# Reshaping a nanobody against a nucleotidyl transferase domain

The surface this nanobody covers combines a row of aspartates, a hydrophobic patch and a helix bearing an arginine. It belongs to a polymerase nucleotidyl transferase domain-containing protein from the Terrabacteria group.

Target sequence: MDMEKIREIAVPILQRHGVAKAFVFGSYAKGKQGEDSDIDILIEYAPGARKSLLTHAKLINELREALQKDVDVVTEASLSPYFREKVLRERRAIL

Starting nanobody: EVQLVESGGGVVQPGGSLRLSCAASGFTLSGFRMYWYRQAAGIERELIASITKKGFAQYVDSVKGRFTISRDNSENTMYLQMNSLRAEDTGLYYCTAEYFYVVDGKPRLDIYWGQGTLVTVSS

Folding the sequences together gives this model.
Amino acid sequence: MDMEKIREIAVPILQRHGVAKAFVFGSYAKGKQGEDSDIDILIEYAPGARKSLLTHAKLINELREALQKDVDVVTEASLSPYFREKVLRERRAIL
Amino acid sequence: EVQLVESGGGVVQPGGSLRLSCAASGFTLSGFRMYWYRQAAGIERELIASITKKGFAQYVDSVKGRFTISRDNSENTMYLQMNSLRAEDTGLYYCTAEYFYVVDGKPRLDIYWGQGTLVTVSS
Repeated sequence: MDMEKIREIAVPILQRHGVAKAFVFGSYAKGKQGEDSDIDILIEYAPGARKSLLTHAKLINELREALQKDVDVVTEASLSPYFREKVLRERRAIL
Repeated sequence: EVQLVESGGGVVQPGGSLRLSCAASGFTLSGFRMYWYRQAAGIERELIASITKKGFAQYVDSVKGRFTISRDNSENTMYLQMNSLRAEDTGLYYCTAEYFYVVDGKPRLDIYWGQGTLVTVSS
């Protein structure tokens, strides 16, 4: 699974959920992924998108199923100051 | 035996604080996404906080800024620090742990639940 395949599979799902921007970070962004590595995705919801913790969990599960891998989806607001600089430095755009 | 056990609930005055714990036994939390739910009497359970395997936390608006979810994989335990408690925070608090994997091309999600710990916020 490479970045182009992740983009192809994930972008339609992200768009259906009202996501305006998305980035891969972590091992997949750095090219250090193993066979069991999770896919880490940073998103920004579009203005006016309906979002809740439950709809966010639904997005995660749809991505898990489509990508056949575990997926973590986070927003910039959920990043602690400790992680924020690292994530923003290593991220690679997919949407 | 695989268990999640919540503790730390009790009675507290408005404005007070409590720290809930969710300890796992029989399995290792490090591979799990974790959640806190709460349930007030006569209402459906509400998902209030989540934490990823790597520690990224997310919250519903009603608790954001007052509650902090965290995990300590070395103690095999997740926590919920609850500050500035209000009467509407009264309820039974449950932790959950979920594990995603694929077997023969089929996605699976194992979910474990605790029994709950009661939080009462009253004058």

All structures and outcomes here are computed, and none has been tested in the laboratory. Residues are numbered sequentially along each chain, not by an antibody scheme.

At the start, the nanobody's Arg33 in CDR1 forms a salt bridge with target Asp72, while its Lys53 and Lys54 in CDR2 pair with target Asp38, Asp70 and Asp40. Nanobody Phe56 rests on the hydrophobic patch of target Phe25, Val74, Leu79 and Phe83. From CDR3, Glu98 and Phe100 meet target Arg64.

Each candidate carries substitutions in the nanobody and is compared with the parent, the best design so far.

## Candidate 1

Leu29→Ile with Leu109→Arg is predicted to improve binding. Position 29 in CDR1 has no lasting contact with the target in either form. In CDR3, Leu109 only grazes target Asn61 and Arg64, and its replacement puts a positive charge near Arg64, which would normally be unfavorable. The contacts do not explain the gain. Both substitutions pass into the new parent.

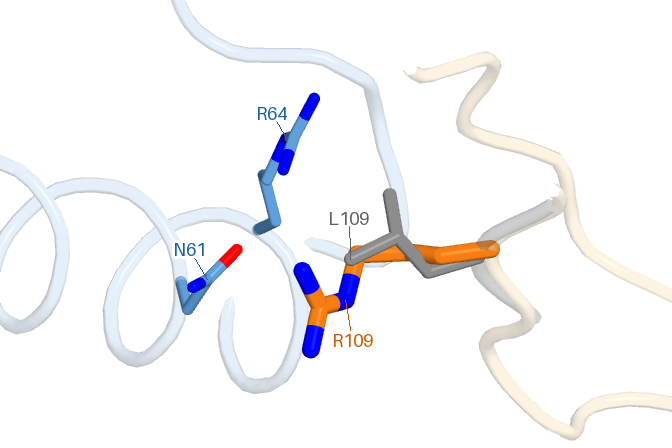
Leu109→Arg is shown with the old side chain in gray, the new one in orange, and target Asn61 and Arg64 in blue. Here and below, any dashes link polar atoms that lie close in one sampled model; the discussion ignores those that don't recur across predictions.

## Candidate 2

Glu98→Ser with Arg109→Leu is predicted to weaken binding greatly. Serine, short and neutral, gives up the salt bridge to target Arg64, and leucine merely brushes that residue. Nanobody Pro107 also loses contact with target Glu65. The missing charge pair is a likely cause, though reversing the earlier substitution at 109 may contribute. The parent stays.

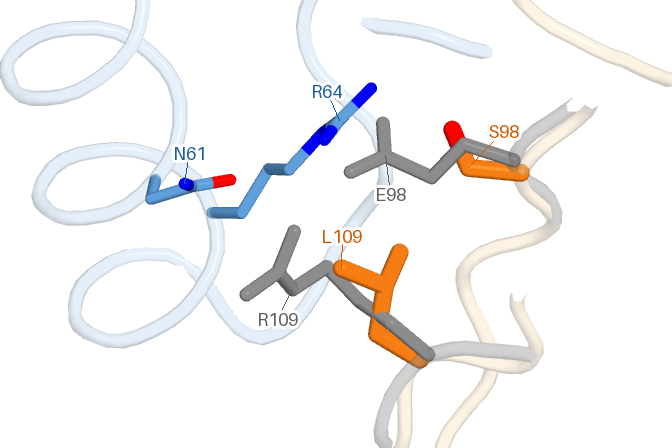
Arg109→Leu and Glu98→Ser appear with target Asn61 and Arg64.

## Candidate 3

Carrying Thr52→Arg and Phe100→His, this candidate is expected to be a much weaker binder. In the parent, Thr52 lies against target Asp72, and Phe100 against target Arg64, Lys69 and Asp70. The candidate cannot be placed reliably on the target, so its contacts are unknown. Arginine may be too bulky, or histidine too polar.

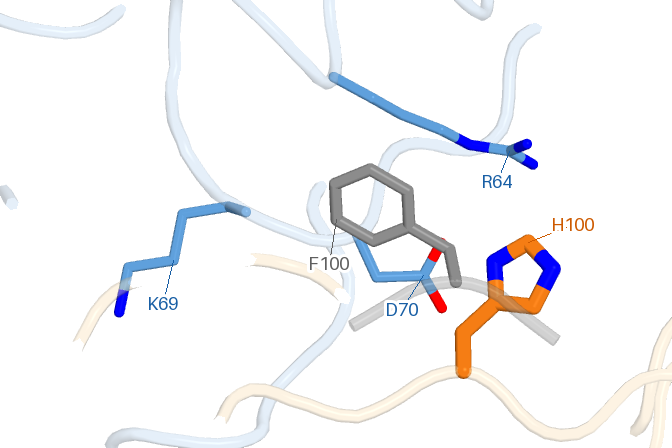
Phe100→His is drawn with target Arg64, Lys69 and Asp70.

## Candidate 4

Tyr59→Arg with Phe100→Ile is predicted to be severely damaging. Tyr59 in CDR2 only skims target Leu53, so the better-connected Phe100 is the more obvious suspect: a branched side chain may be a poor replacement for a flat ring. With no dependable model of the new complex, this remains a guess.

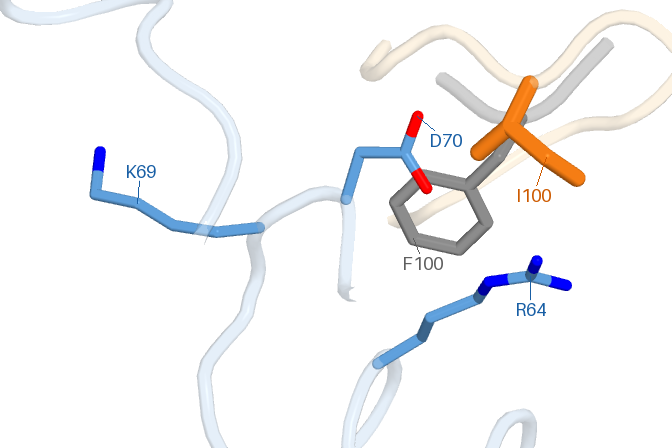
Phe100→Ile appears with target Arg64, Lys69 and Asp70.

## Candidate 5

Together, Phe56→Val and Phe100→Asn are predicted to diminish binding sharply. Again, no trustworthy arrangement emerges. The pair removes one aromatic ring from the target's hydrophobic patch and another from beside target Arg64, plausibly loosening CDR2 and CDR3 at once.

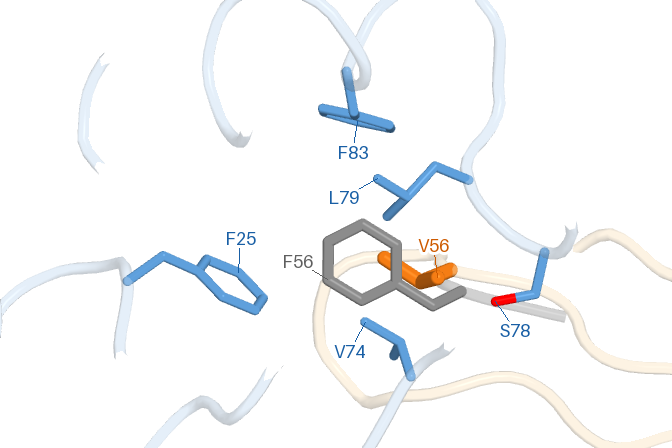
Phe56→Val is shown with target Phe25, Val74, Leu79 and Phe83.

## Candidate 6

Arg33→Tyr with Arg109→Gln is predicted to impair binding. Tyrosine keeps a hydrogen bond to the backbone of target Val71 and leans on Asp70, but replaces the salt bridge to Asp72 with a hydrogen bond. The new glutamine hydrogen-bonds to target Asn61, while nanobody Gln58 loses its bond to the backbone of target Val73. Removing two positive charges near target Arg64 apparently does not repay these losses.

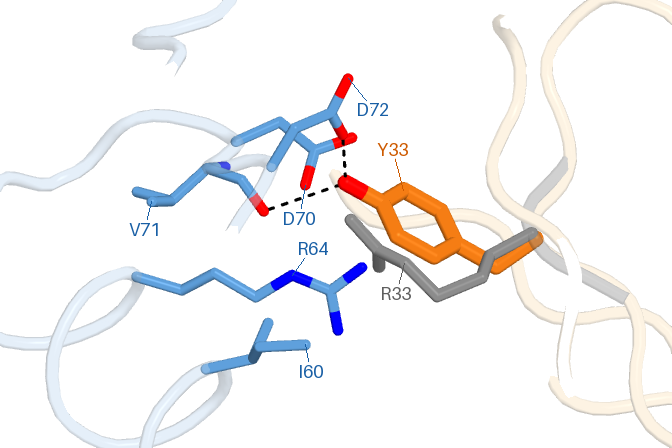
Arg33→Tyr is drawn with target Arg64, Asp70, Val71 and Asp72.

## Candidate 7

With Arg33→Asn and Gln58→Phe, the nanobody is expected to be a weaker binder. Asparagine loses the bonds to target Val71 and Asp72. Phenylalanine contacts target Leu53, His56, Val74 and Ser78, but cannot make glutamine's hydrogen bonds to His56 and the Val73 backbone. Nanobody Thr52 also leaves target Asp72. New salt bridges from nanobody Lys54 to target Asp38 and Asp72 seem insufficient to compensate.

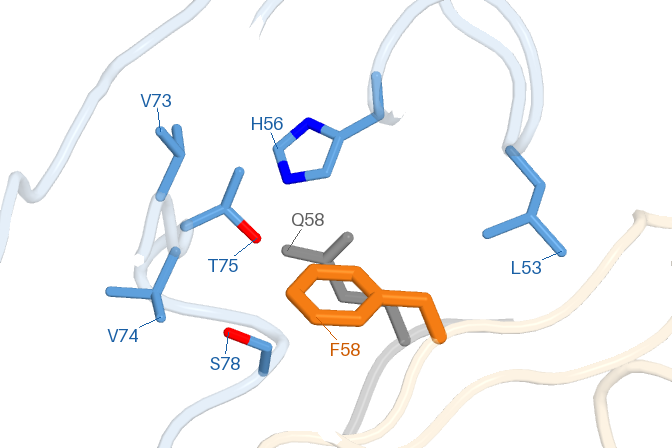
Gln58→Phe appears with target Leu53, His56, Val73, Val74 and Ser78.

## Candidate 8

Phe56→Tyr with Gln58→Ala is predicted to weaken binding. Tyrosine stays on target Phe25, Val74 and Phe83, though not Leu79. Alanine loses glutamine's hydrogen bonds and scarcely reaches target Leu53 and Ser78. The larger loss of contact is at position 58, which suggests, without proving, that the cost lies there.

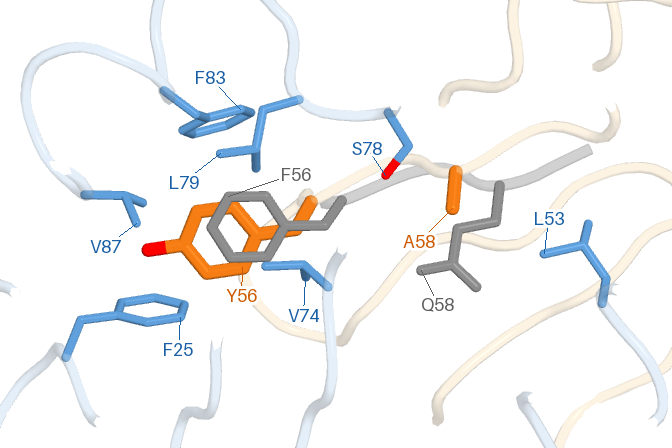
Phe56→Tyr and Gln58→Ala are shown with target Phe25, Leu53, Val74, Ser78 and Phe83.

## Candidate 9

The CDR3 pair Val102→His and Gly105→Arg is predicted to be damaging. Histidine keeps valine's contact with target Gln68 and adds Lys69, while position 105 goes from a glancing contact to a backbone hydrogen bond with target Gln68. However, nanobody Phe100 loses target Lys69, so the added contacts may come at the expense of a more useful one.

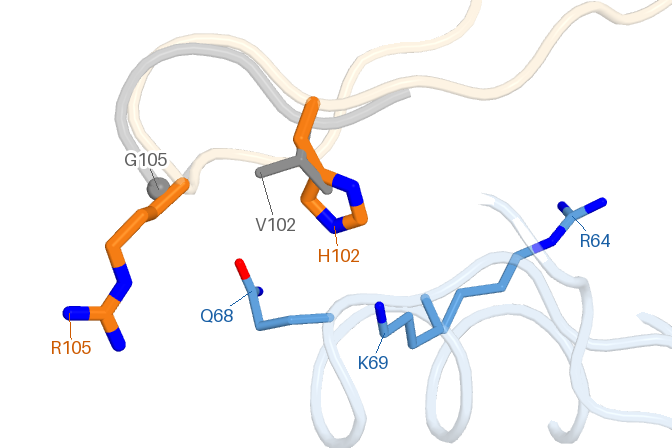
Val102→His and Gly105→Arg appear with target Arg64, Gln68 and Lys69.

## Candidate 10

Combining Phe56→Ile and Phe100→Trp is predicted to diminish binding. Isoleucine meets the same hydrophobic residues as phenylalanine, and tryptophan adds target Gln68 to the old ring's partners. Nanobody Gln58 shifts its packing from target His56 to Val74. The contacts offer no clear explanation, since reaching the same residues need not mean fitting them equally well.

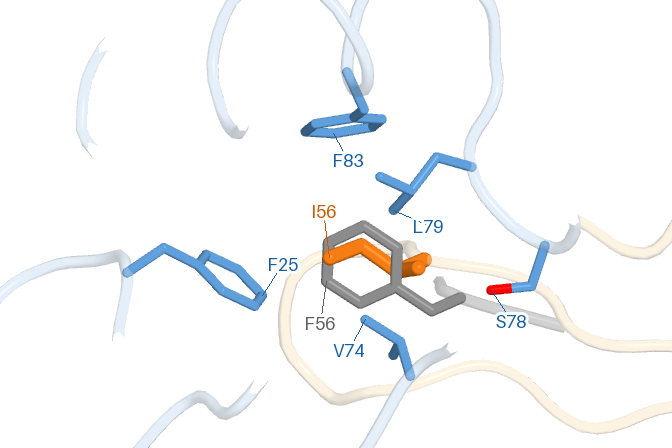
Phe56→Ile is drawn with target Phe25, Val74, Leu79 and Phe83.

## Candidate 11

Gln58→Met with Arg108→Tyr is predicted to be tolerated, leaving binding about the same. Position 108 has no stable target contact before or after. Methionine gives up glutamine's hydrogen bonds but lies against target Leu53 and His56, so a flexible chain of similar length may be able to trade polar contacts for packing. With no gain, the parent is kept.

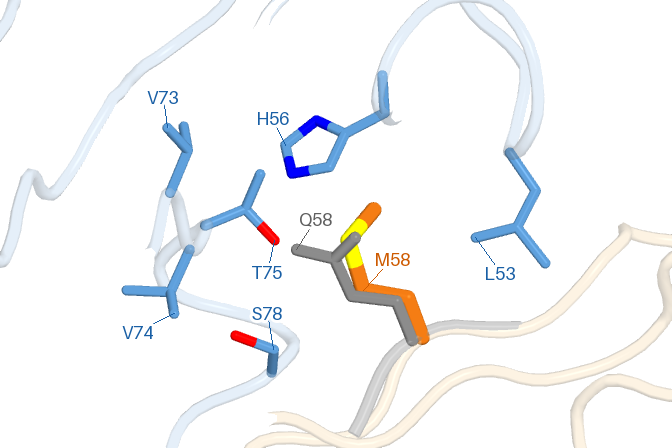
Gln58→Met appears with target Leu53, His56 and Val73.

## Candidate 12

Glu98→Asp with Tyr99→Arg is predicted to boost binding. Aspartate preserves the salt bridge to target Arg64, and arginine lightly touches target Arg64 and Asp70 where tyrosine had no steady partner. Nanobody Phe100 gains target Glu65 and Gln68, and nanobody Arg33 gains target Ile60. In exchange, the nanobody's Gln58 loses its bond to target Val73, and its Pro107 leaves target Glu65.

The shorter acid may draw CDR3 closer to the helix, although neither substitution is tested alone. This candidate becomes the parent.

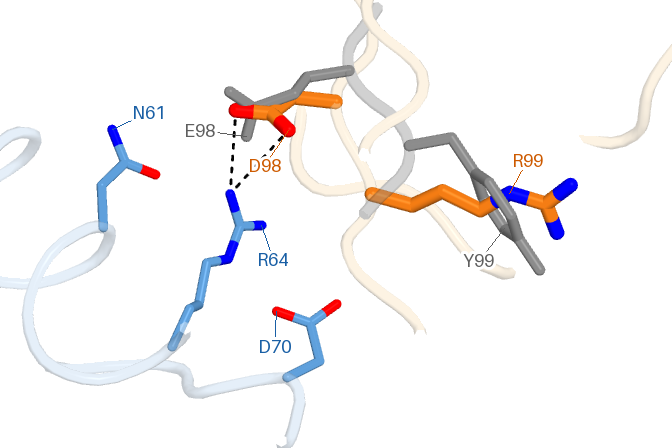
Glu98→Asp and Tyr99→Arg are shown with target Asn61, Arg64 and Asp70.

## Candidate 13

Thr52→Ser with Phe56→Tyr is predicted to strengthen binding. Where threonine simply rests against target Asp72, serine forms a hydrogen bond, and tyrosine covers the whole hydrophobic patch. Nanobody Tyr35 gains contact with target Ala57 and nanobody Gln58 regains its bond to target Val73, although nanobody Phe100 loses a backbone hydrogen bond to target Asp70.

The same tyrosine appears in candidate 8, so the accompanying residues seem to decide how it fares. Both substitutions are carried forward.

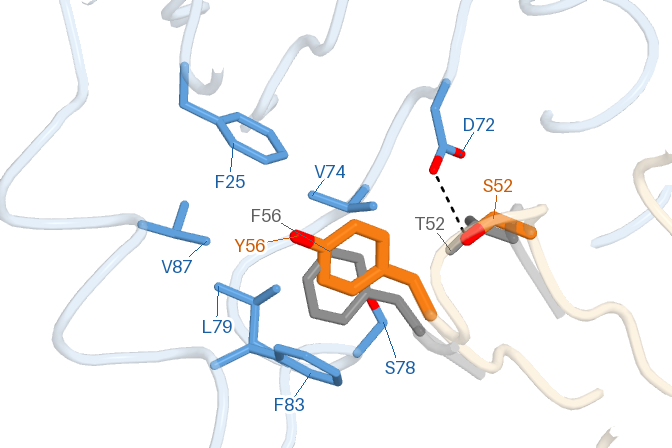
Phe56→Tyr and Thr52→Ser appear with target Phe25, Asp72, Val74, Leu79 and Phe83.

## Candidate 14

Ala57→Asn with Phe100→Trp is predicted to impair binding. Nanobody position 57 hardly touches target Ser78 either way. Tryptophan loses the contact with target Glu65, while nanobody Val102 and Tyr35 part from target Gln68 and Ala57, respectively. Taken with candidate 10, this hints that the larger ring fits less well.

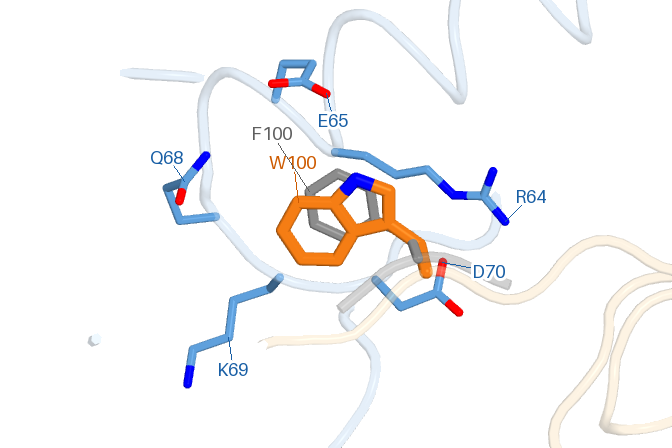
Phe100→Trp is drawn with target Arg64, Glu65, Gln68, Lys69 and Asp70.

## Candidate 15

The candidate with Gln58→Leu and Arg109→Leu is expected to be a weaker binder. Leucine at 58 sits against target Leu53, His56 and Ser78 without glutamine's hydrogen bonds, and nanobody Tyr35 loses target Ala57. Leucine at 109 removes the like charge near target Arg64 but makes little contact. Branching at 58 may fit worse than methionine does, or the loss of Arg109 may be responsible.

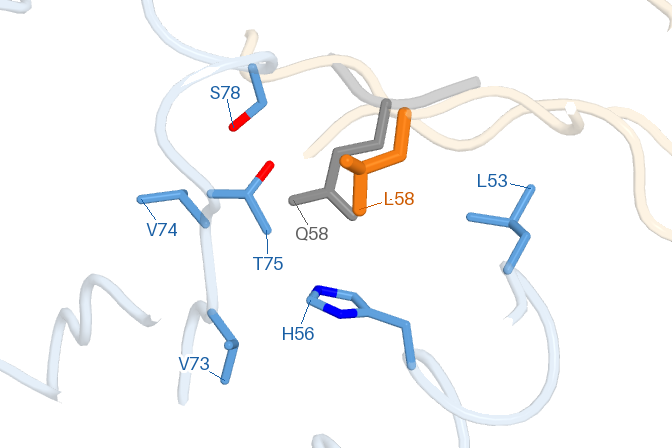
Gln58→Leu appears with target Leu53, His56, Val73 and Ser78.

## Candidate 16

Tyr35→Lys with Ser50→Gly is predicted to be highly damaging. Lysine loses tyrosine's contact with target Ala57 and finds no steady partner, while position 50 stays at the fringe of target Leu53. Nanobody Ser52 also loses its hydrogen bond to target Asp72. So large an effect may reflect a disturbance of the strands that support the binding loops.

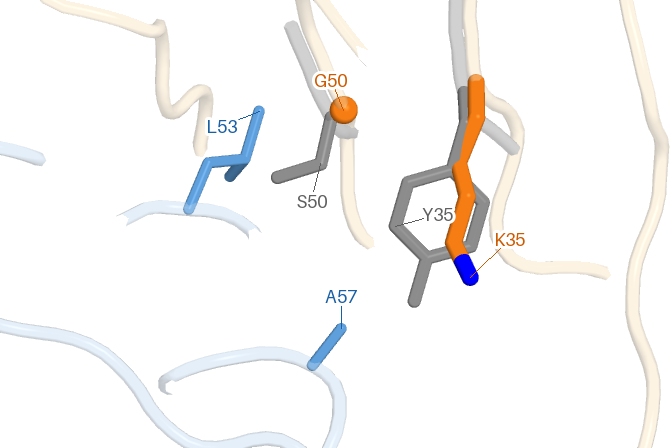
Tyr35→Lys and Ser50→Gly are shown with target Leu53 and Ala57.

## Candidate 17

Tyr56→Phe with Phe100→Leu is predicted to weaken binding greatly. The ring at 56 loses target Phe25, and leucine holds target Arg64 and Lys69 but lets go of Glu65, Gln68 and Asp70. Nanobody Tyr35 also leaves target Ala57. Since earlier parents carry Phe56, the lost ring at 100 is probably the larger cost.

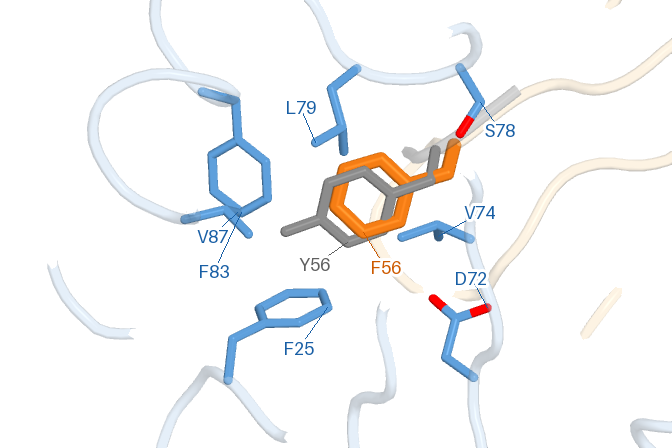
Tyr56→Phe is drawn with target Phe25, Val74, Leu79 and Phe83.

## What the predictions favor

The best design is candidate 13, which is expected to be a much stronger binder than the starting nanobody. It carries Leu29→Ile, Thr52→Ser, Phe56→Tyr, Glu98→Asp, Tyr99→Arg and Leu109→Arg.

Final nanobody: EVQLVESGGGVVQPGGSLRLSCAASGFTISGFRMYWYRQAAGIERELIASISKKGYAQYVDSVKGRFTISRDNSENTMYLQMNSLRAEDTGLYYCTADRFYVVDGKPRRDIYWGQGTLVTVSS

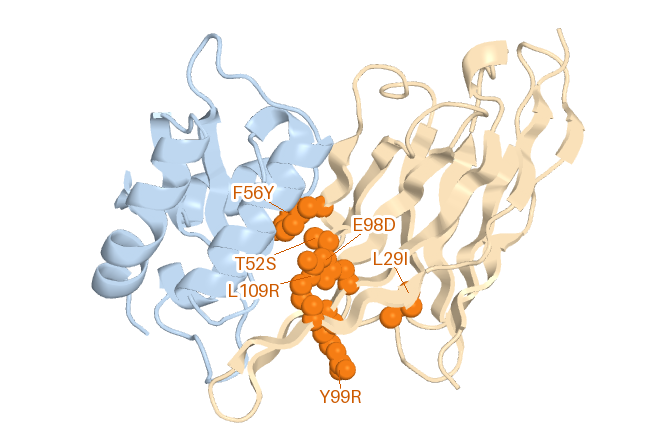
The final complex has the target in pale blue, the nanobody in pale orange, and the side chains that differ from the start as orange spheres.

Because substitutions come in pairs, preferences at single positions are inferences. Against the target's aspartates, the predictions favor nanobody Arg33 and a small hydrogen-bonding residue at 52, alongside Lys53 and Lys54, which are never varied. Target Arg64 is best met by an acid at nanobody position 98, with Asp98 and Arg99 the preferred pairing. Nanobody Arg109 also belongs to the favored design despite its like charge.

For packing, the predictions favor an aromatic ring at nanobody position 56 over the hydrophobic patch, particularly tyrosine together with Ser52. They also favor tyrosine at 35 against target Ala57, a long unbranched glutamine or methionine at 58 beside target His56, and phenylalanine at 100 against target Arg64 and the loop that follows its helix.

The changes to avoid are those that remove the salt bridges at nanobody positions 33 and 98, shorten or branch the side chain at 58, or replace Phe100. Every candidate that alters that phenylalanine, whether to something smaller, larger or more polar, is predicted to bind more weakly than its parent.